User: The target is a bacterial DUF1653 domain-containing protein.
Target sequence: MSQYSGDAVQLQSGLYEHYKGKRYWVYGLARHSETEEWLVVYETRYGQEPETLWVRPLSLFLEDVEVEGRKVPRFRYLGASSES
Starting antibody Fv, numbered sequentially along each chain: VH: QVQLLESGGKLVKPGGSLRLSCAASGFTFSDYNMIWIRQAPGKGLEWISYIHKSSIATIYADSLMGRFTISRDNAKNSLYLQMNSLRTEDTAVYYCARIAYIAERDGEAHPLVDHWGQGTLVTVSS VL: DIVMTQSPLSLPVTPGEPASISCRSSQSLVRSDGNNYLEWYLQKPGQSPQLLIYLASKRYSGVPDRFSGSGSGTDFTLKISRVEAEDAGVYYCMQSMNGKYTFGGGTKVEIK

Modelled complex:
């Protein structure tokens, strides 16, 4: 039996672009052990920084933001990894 | 003139399957995240599922236990809910609804469930 | 998960009198932007729900000013200053904090 609990949640992994232009690789989701909140696990993909894994609540990751009067995604999907 | 029209609700037996559709018109469907909400007869509203406008994410309520699948076809302006292993407690009117973006004067964008369809009745009974 | 609790369950009101409906959340609905992500809906008999109030206190377009929302954090109130016959129905609060859009149990407002 899987230890998976709570909602069935799916998020496309791969390369994303933040609305400010920086790019990140999304590995998938993690569950906060105390709050049970789903968190997006991602890493910088713009070349200069040491690899650091970051987390962000799924709801905030998926929301649009307003930039210069236009609704744009906070993170825009750019493509899957070279893995098939 | 935003319109959402659910269809496919009918009487089914426990353990059966059913696919609901939601036809969208009067807006650019591919710009909007979508949800399903249900209401058992005489009961309150229960959120069921969410799908991102580009289908990069789906979210389901715990109560579904993996029995339902949300999907969308942006070329056909359509949202779907595949329901499997139906139980009598799934008897409800099923609504689709869209999540709009509302900008305040301060420039903040806020998600908002602003339009609902008319609903389609699913009855699960032996 | 965020649990939304409404009271009362039923609220009979004489036309022209005020009404007040309470909604409580199991967690704060305040995001880092300072806003309270709480909405109010009305479902009139035989109809789909319609939006009344968003972000706890802001009236949606076309909603009469006799409707007002207040509260912050975990405690929220919807008030109707002078109930009219057309206000009958079931009122729901809903959190929009975390992408799940969960509802309170509803408050039925009946015109006596």
């Amino acid at each position: 039996m899987s230890q998976y609990s709570g909602d069935a949640v799916q998020l496309q992994s791969g390369l994303y672009e933040h609305y400010k232009g920086k790019r990140y690789w999304v590995y998938g989701l993690a569950r906060h052990s105390e709050t049970e909140e789903w968190l997006v696990v991602y890493e910088t993909r713009y070349g200069q920084e040491p690899e650091t894994l970051w987390v962000r609540p799924l709801s905030l990751f998926l929301e649009d933001v307003e930039v210069e009067g236009r609704k744009v995604p906070r993170f825009r999907y750019l493509g899957a990894s070279s893995e098939s | 003139q935003v319109q959402l029209l659910e269809s496919g609700g009918k009487l089914v037996k426990p353990g059966g399957s059913l696919r609901l559709s939601c036809a969208a018109s009067g807006f650019t469907f591919s710009d909007y995240n979508m949800i399903w909400i249900r209401q058992a007869p005489g009961k309150g509203l229960e959120w069921i599922s969410y799908i991102h406008k580009s289908s990069i994410a789906t979210i389901y309520a715990d109560s579904l236990m993996g029995r339902f699948t949300i999907s969308r076809d942006n070329a056909k302006n359509s949202l779907y809910l595949q329901m499997n292993s139906l139980r009598t407690e799934d008897t409800a009117v099923y609504y689709c609804a869209r999540i709009a973006y509302i900008a305040e004067r301060d420039g903040e964008a806020h998600p908002l469930v602003d339009h609902w369809g008319q609903g389609t009745l699913v009855t699960v009974s032996s | 998960d965020i649990v939304m609790t409404q009271s009362p369950l039923s609220l009979p009101v004489t036309p022209g009198e005020p009404a007040s409906i309470s909604c409580r959340s199991s967690q704060s609905l305040v995001r880092s932007d300072g806003n309270n992500y709480l909405e109010w809906y009305l479902q009139k008999p035989g109809q789909s729900p319609q939006l009344l109030i968003y972000l706890a206190s802001k009236r949606y377009s076309g909603v009469p000013d006799r409707f007002s929302g207040s509260g912050s954090g975990t405690d929220f109130t919807l008030k109707i200053s002078r109930v009219e016959a057309e206000d009958a129905g079931v009122y729901y609060c809903m959190q929009s904090m975390n992408g799940k859009y969960t509802f309170g149990g509803g408050t039925k407002v009946e015109i006596k």

Expert: Every structure and binding effect described here is computed rather than measured.

User: Does binding survive heavy p.Asp31Trp intact?

Expert: No, predicted binding weakens sharply. Asp31 in CDR-H1 has no steady target contact, yet with tryptophan the complex cannot be modelled reliably. The contacts do not explain this, and the starting design remains the baseline.

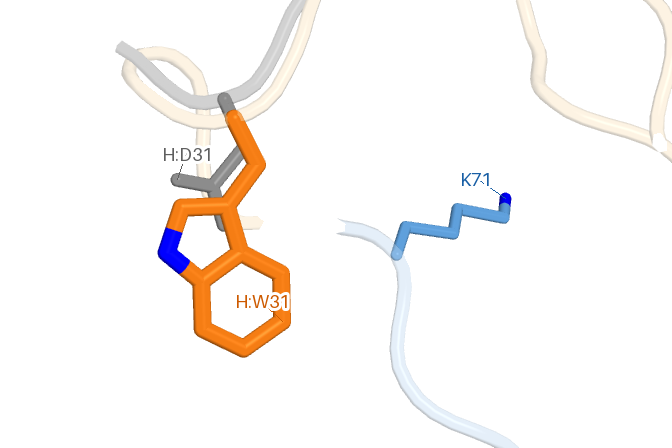
Heavy p.Asp31Trp with target Lys71, showing the old side chain in gray, the new in orange and target residues in blue. Throughout, dashed lines are the polar contacts of just the one model drawn; some don't hold up in repeat predictions, and the text doesn't count them.

User: Is light p.Gly99Leu deleterious to binding?

Expert: No, it is predicted to be advantageous. Gly99 in CDR-L3 only grazes target Ser59, whereas leucine rests against it, perhaps adding useful buried surface. Near target Asp7, light Lys100 loses a salt bridge, but heavy Asp62 also escapes a like-charge encounter. Leu99 joins the baseline.

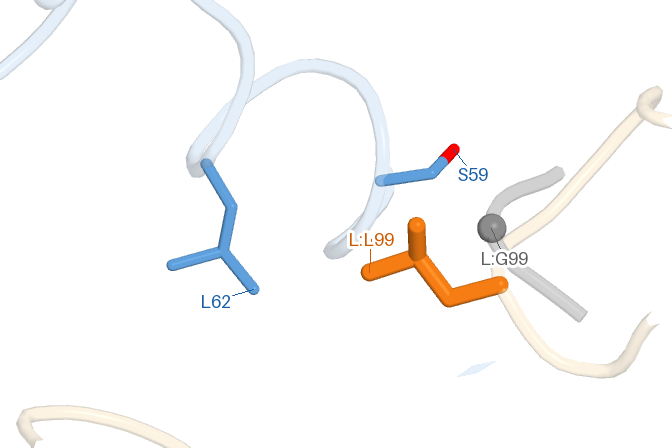
Light p.Gly99Leu with target Ser59 and Leu62.

User: Does heavy p.Thr58Ala/p.Ala109Val with light p.Asn98Ala gain or lose affinity?

Expert: Neither; predicted affinity is about the same. In CDR-H2, Ala58 keeps the backbone hydrogen bond to target Gln10, which needs no particular side chain. In CDR-H3, Val109 extends alanine's contact with target Val65 to Asp64 and Glu66. Light residue 98 still only brushes target Ser59. The baseline stands.

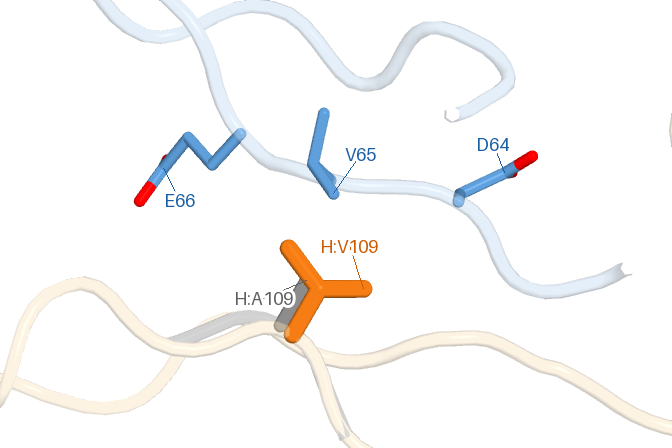
Heavy p.Ala109Val with target Asp64, Val65 and Glu66.

User: Is heavy p.Tyr32Val/p.Ala57Met/p.Ala109Arg expected to increase affinity?

Expert: No, a large decrease is expected, and no dependable pose emerges. In the baseline, Tyr32 skims target Lys71, Ala57 sits against target Leu11 and Leu62, and Ala109 against target Val65. Long side chains may crowd the two alanine sites, but no substitution can be singled out. None is kept.

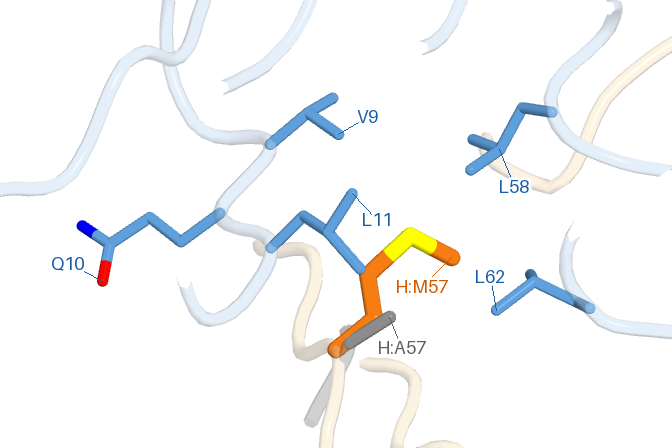
Heavy p.Ala57Met with target Val9, Gln10, Leu11, Leu58 and Leu62.

User: Does binding survive heavy p.Thr58Val with light p.Asn98Arg?

Expert: Yes, and it is predicted to improve. Val58 keeps the backbone bond to target Gln10 and adds side-chain packing there. Arg98 trades a glancing touch on target Ser59 for a salt bridge with Glu37, a natural charge pairing. Heavy Asp106 and Gly107 also gain hydrogen bonds to the target backbone, while light Leu99 loses its packing. Either substitution could be responsible, and both enter the baseline.

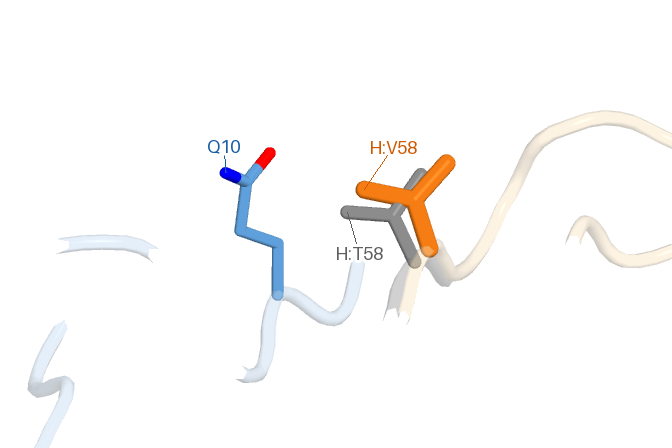
Heavy p.Thr58Val with target Gln10.

User: Is heavy p.Gly107Ile with light p.Arg31Lys/p.Arg98Tyr deleterious?

Expert: Yes, severely so in the prediction. Ile107 loses glycine's backbone bond to target Glu66. In CDR-L1, Lys31 keeps its charge but loses arginine's packing on target Leu60 and salt bridge to Glu63. Tyr98 touches target Glu37 but offers no opposing charge. These losses may add up, and the baseline is unchanged.

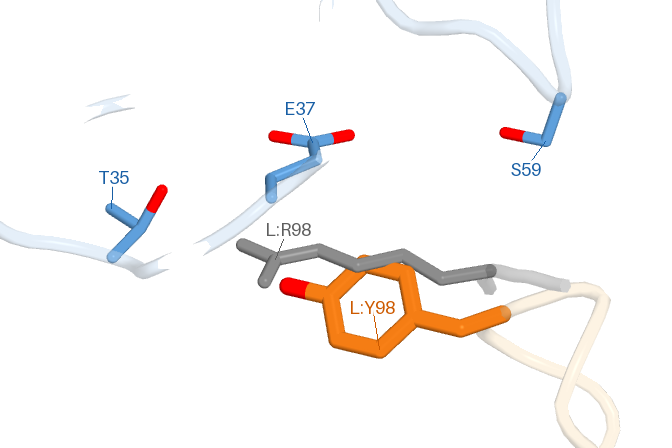
Light p.Arg98Tyr with target Thr35, Glu37 and Ser59.

User: Does heavy p.Ile56Val/p.Ala57Leu/p.Asp106Tyr gain or lose affinity?

Expert: It loses a great deal of predicted affinity. The shorter Val56 still meets target Gln12, Leu62 and Tyr77, but not Tyr16. Leu57 additionally reaches target Leu58, while heavy Tyr50 comes off target Leu62, possibly through crowding. Tyr106 gives up aspartate's contacts with target Val67 and Glu68. The set is dropped.

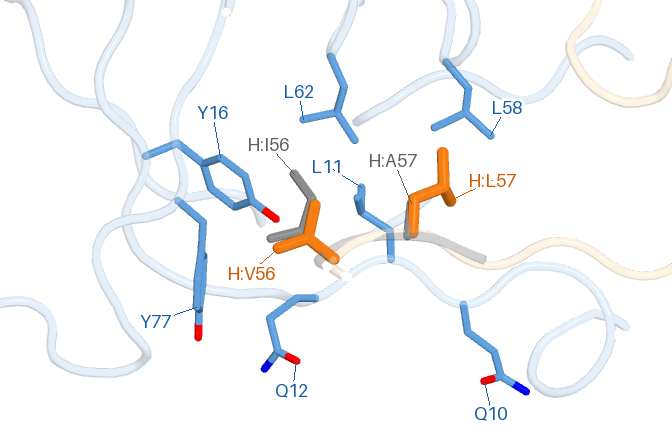
Heavy p.Ile56Val/p.Ala57Leu with target Gln10, Leu11, Gln12, Tyr16, Leu58, Leu62 and Tyr77.

User: Is heavy p.Ser55Tyr/p.Val58Ile/p.Tyr101Phe expected to increase affinity?

Expert: Yes, an increase is expected, though the substituted residues' contacts hardly explain it. Residue 55 still has no steady partner, Ile58 holds target Gln10 as valine does, and Phe101 lies against target Glu63 and Asp64 as tyrosine does. Heavy His52 gains a hydrogen bond to the backbone of target Leu62, which may help. All three are carried forward.

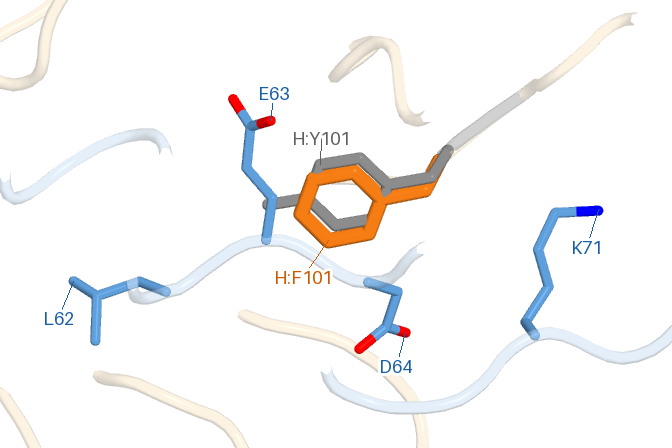
Heavy p.Tyr101Phe with target Leu62, Glu63, Asp64 and Lys71.

User: Does binding survive heavy p.Phe101Tyr/p.Ala103Pro/p.Arg105Gly?

Expert: Yes, it is predicted to stay essentially intact. Residues 101 and 103 keep their partners. Gly105 turns a faint touch on target Glu66 into a backbone hydrogen bond, and heavy Glu108 pairs with target Arg74, but heavy Asp106 and Gly107 lose their bonds. The loop seems to exchange comparable contacts, and the baseline stays.

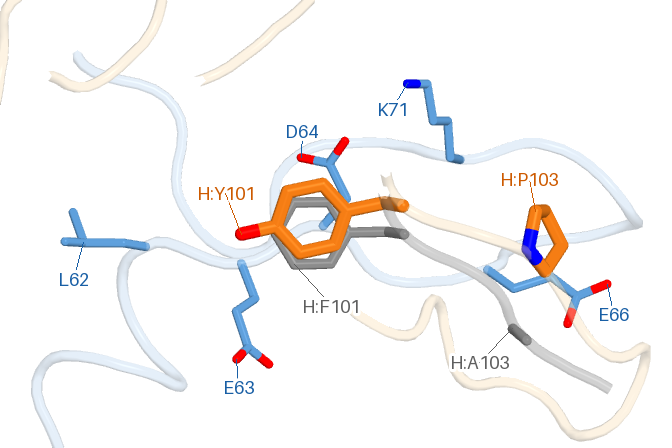
Heavy p.Phe101Tyr/p.Ala103Pro with target Leu62, Glu63, Asp64, Glu66 and Lys71.

User: Is heavy p.Phe101Ser/p.Ala109Val deleterious?

Expert: No, it is predicted to be advantageous. Ser101 replaces ring packing with hydrogen bonds to target Asp64 and, through its backbone, Lys71; a small hydroxyl plausibly suits this charged patch. Val109 again spreads from target Val65 to Asp64 and Glu66, although heavy Ala103 and Asp106 lose contact. Val109 also appears in an earlier neutral set, so it may depend on its neighbors. Both join the baseline.

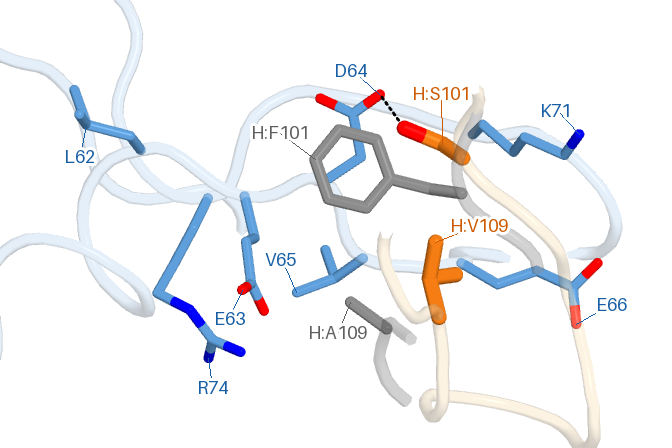
Heavy p.Phe101Ser/p.Ala109Val with target Leu62, Glu63, Asp64, Val65, Glu66, Lys71 and Arg74.

User: Does heavy p.Tyr50Arg gain or lose affinity?

Expert: It loses predicted affinity. Tyr50 in CDR-H2 leans on target Leu62, while arginine finds no stable partner, and heavy His52 loses its bond to that leucine's backbone. The greasy side chain probably favors a ring over a flexible charge. Tyr50 stays.

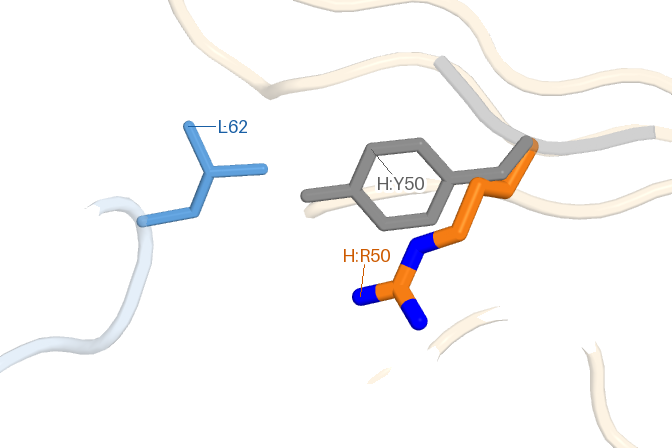
Heavy p.Tyr50Arg with target Leu62.

User: Is heavy p.Ile56Lys/p.Ile59Pro expected to increase affinity?

Expert: No, a large decrease is expected. Lys56 still bonds to target Gln12 but abandons isoleucine's hydrophobic partners, Leu62 and Tyr77. Pro59 scarcely reaches target Val9, which isoleucine packs against. Heavy Ile58 and Tyr60 lose packing too, suggesting that proline distorts the strand. Neither is kept.

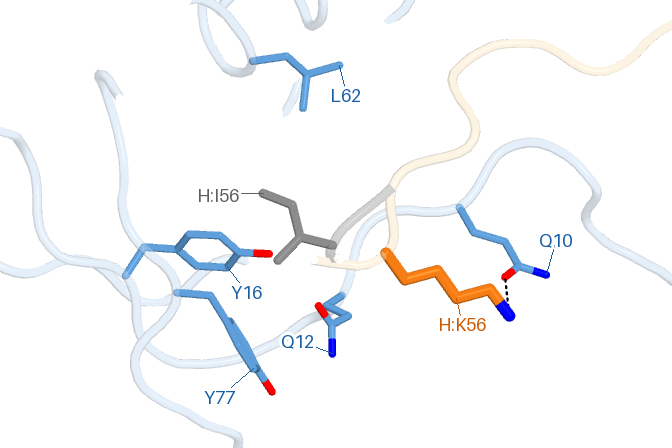
Heavy p.Ile56Lys with target Gln10, Gln12, Tyr16, Leu62 and Tyr77.

User: Does binding survive heavy p.Asn33Tyr/p.Ala57Ser?

Expert: No, predicted binding weakens greatly, leaving no trustworthy pose. In the baseline, Asn33 in CDR-H1 grazes target Leu62 and Ala57 rests on it. Added bulk at 33 or polarity at 57 could disturb that site. The baseline holds.

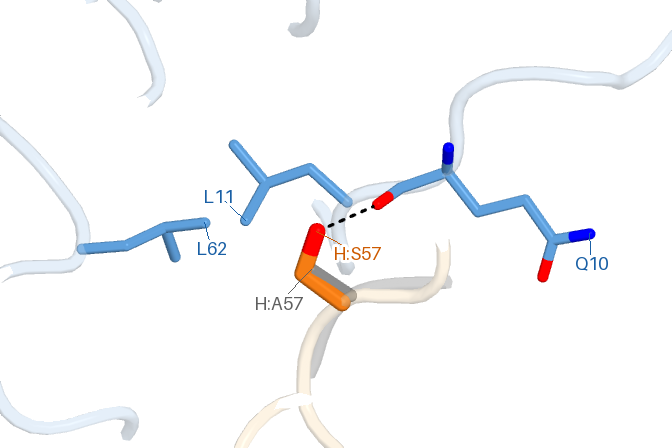
Heavy p.Ala57Ser with target Gln10, Leu11 and Leu62.

User: Is heavy p.Gly107Ala/p.Pro111Lys deleterious?

Expert: Yes, it is predicted to be strongly deleterious. Residue 107 only brushes target Glu66 either way. Lys111 turns proline's packing on target Glu63 into a salt bridge, but heavy Ser101 loses target Asp64 and heavy His52 its hydrogen bond. Glycine and proline may shape CDR-H3 in ways a charge pair cannot replace, and both stay.

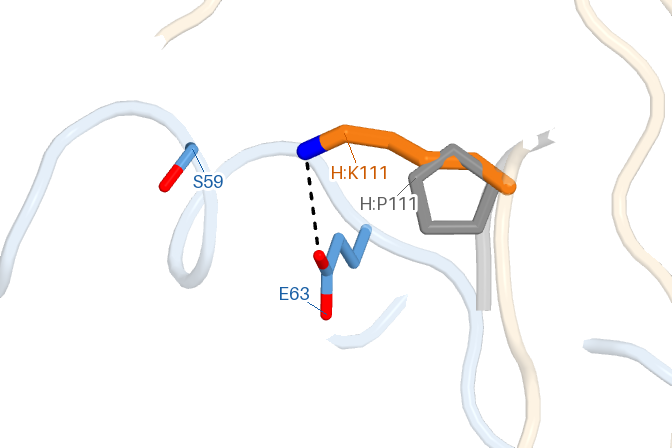
Heavy p.Pro111Lys with target Ser59 and Glu63.

User: Does heavy p.Asn33Lys/p.Ala57Thr gain or lose affinity?

Expert: It loses much of its predicted affinity, even though Lys33 gains a salt bridge to target Asp64 and a hydrogen bond to the Leu62 backbone. Thr57 still touches that leucine, but heavy Ile58 and Tyr60 lose their packing on target Gln10 and Ala8. Extra bulk may displace the strand. The pair is dropped.

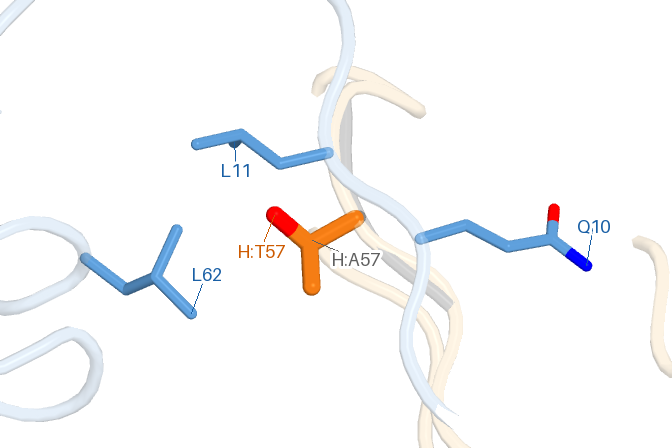
Heavy p.Ala57Thr with target Gln10, Leu11 and Leu62.

User: Is heavy p.Ile59Arg expected to increase affinity?

Expert: No, a large decrease is expected, and the complex can no longer be placed with confidence. Ile59 packs against target Val9, a nonpolar contact that a long, charged side chain probably cannot reproduce. Isoleucine stays.

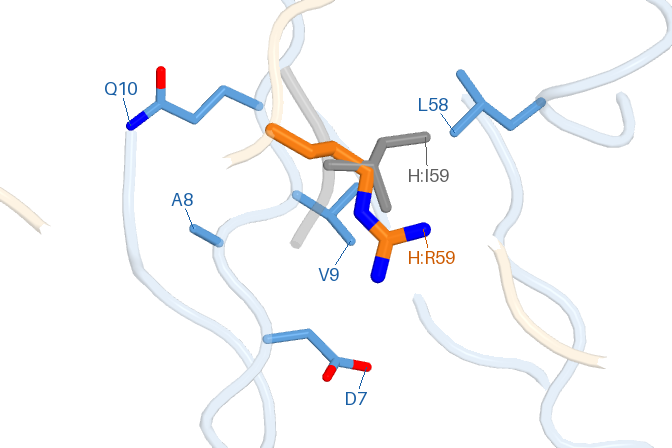
Heavy p.Ile59Arg with target Asp7, Ala8, Val9, Gln10 and Leu58.

User: Does binding survive heavy p.Ser101Thr/p.Gly107Ser with light p.Leu99Phe?

Expert: No, it is predicted to weaken. Thr101 favors target Lys71 and gives up serine's bond to Asp64, a possible cause. Ser107, like glycine, hardly meets target Glu66. Phe99 keeps the backbone bond to target Ser59 and adds packing, but the set is not kept.

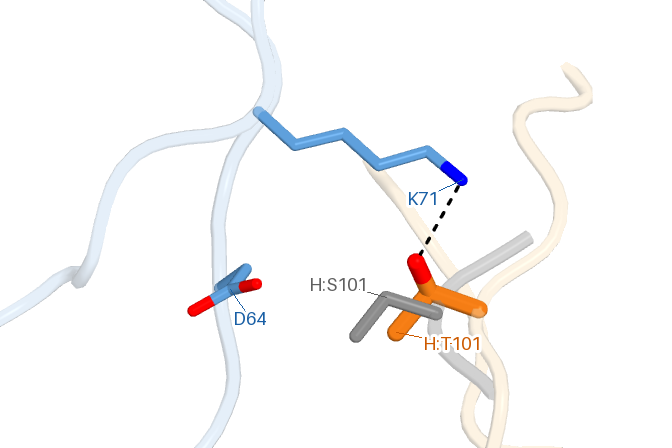
Heavy p.Ser101Thr with target Asp64 and Lys71.

User: Is heavy p.Ile56Val/p.Ile58Thr with light p.Arg98Tyr deleterious?

Expert: Yes, it is predicted to be deleterious. The backbone bonds persist, but Val56 no longer reaches target Leu62 and Thr58 stops packing against target Gln10. Tyr98 touches target Glu37, as arginine does. Thinner packing may explain the loss, and the baseline stands.

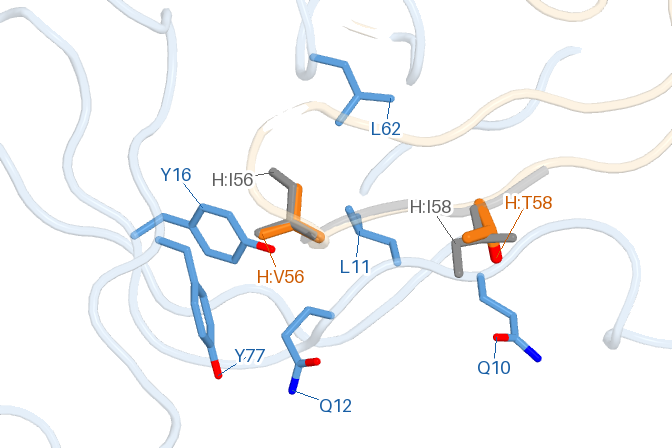
Heavy p.Ile56Val/p.Ile58Thr with target Gln10, Leu11, Gln12, Tyr16, Leu62 and Tyr77.

User: Which design is best overall?

Expert: The one carrying heavy p.Ser55Tyr/p.Thr58Ile/p.Tyr101Ser/p.Ala109Val and light p.Asn98Arg/p.Gly99Leu. Its interface is confidently modelled, and its predicted binding is far better than the starting design's.
Final sequence: VH: QVQLLESGGKLVKPGGSLRLSCAASGFTFSDYNMIWIRQAPGKGLEWISYIHKSYIAIIYADSLMGRFTISRDNAKNSLYLQMNSLRTEDTAVYYCARIASIAERDGEVHPLVDHWGQGTLVTVSS VL: DIVMTQSPLSLPVTPGEPASISCRSSQSLVRSDGNNYLEWYLQKPGQSPQLLIYLASKRYSGVPDRFSGSGSGTDFTLKISRVEAEDAGVYYCMQSMRLKYTFGGGTKVEIK

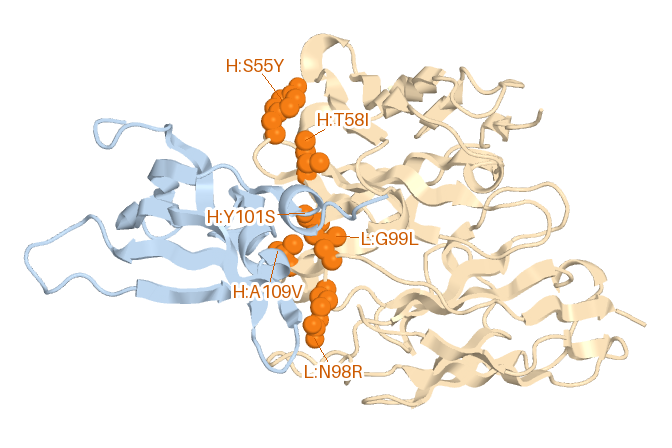
The final complex, with the target pale blue, the binder pale orange and side chains that differ from the start as orange spheres.

User: What does this target want from a binder?

Expert: The predictions favor backbone pairing of heavy residues 56, 58 and 60 with target Gln12, Gln10 and Ala8, supported by isoleucines at 56, 58 and 59. Target Leu62 is a hub, best surrounded by heavy Tyr50, His52, Ile56 and a small Ala57.

Along target residues 63 to 66, they favor a small hydroxyl at heavy 101, compact nonpolar residues at heavy 109 and 111, and positive charges at heavy Lys53 and light Arg31. Light Arg98 beside target Glu37 and Leu99 beside target Ser59 complete the site.

They disfavor arginine at heavy 50 or 59 and tryptophan at heavy 31. Every set replacing heavy Asn33, Ile56, Ala57 or Gly107 also fares worse, though none of these changes is tested alone. A new salt bridge appears to be a poor trade when existing packing or hydrogen bonds are lost around these core sites.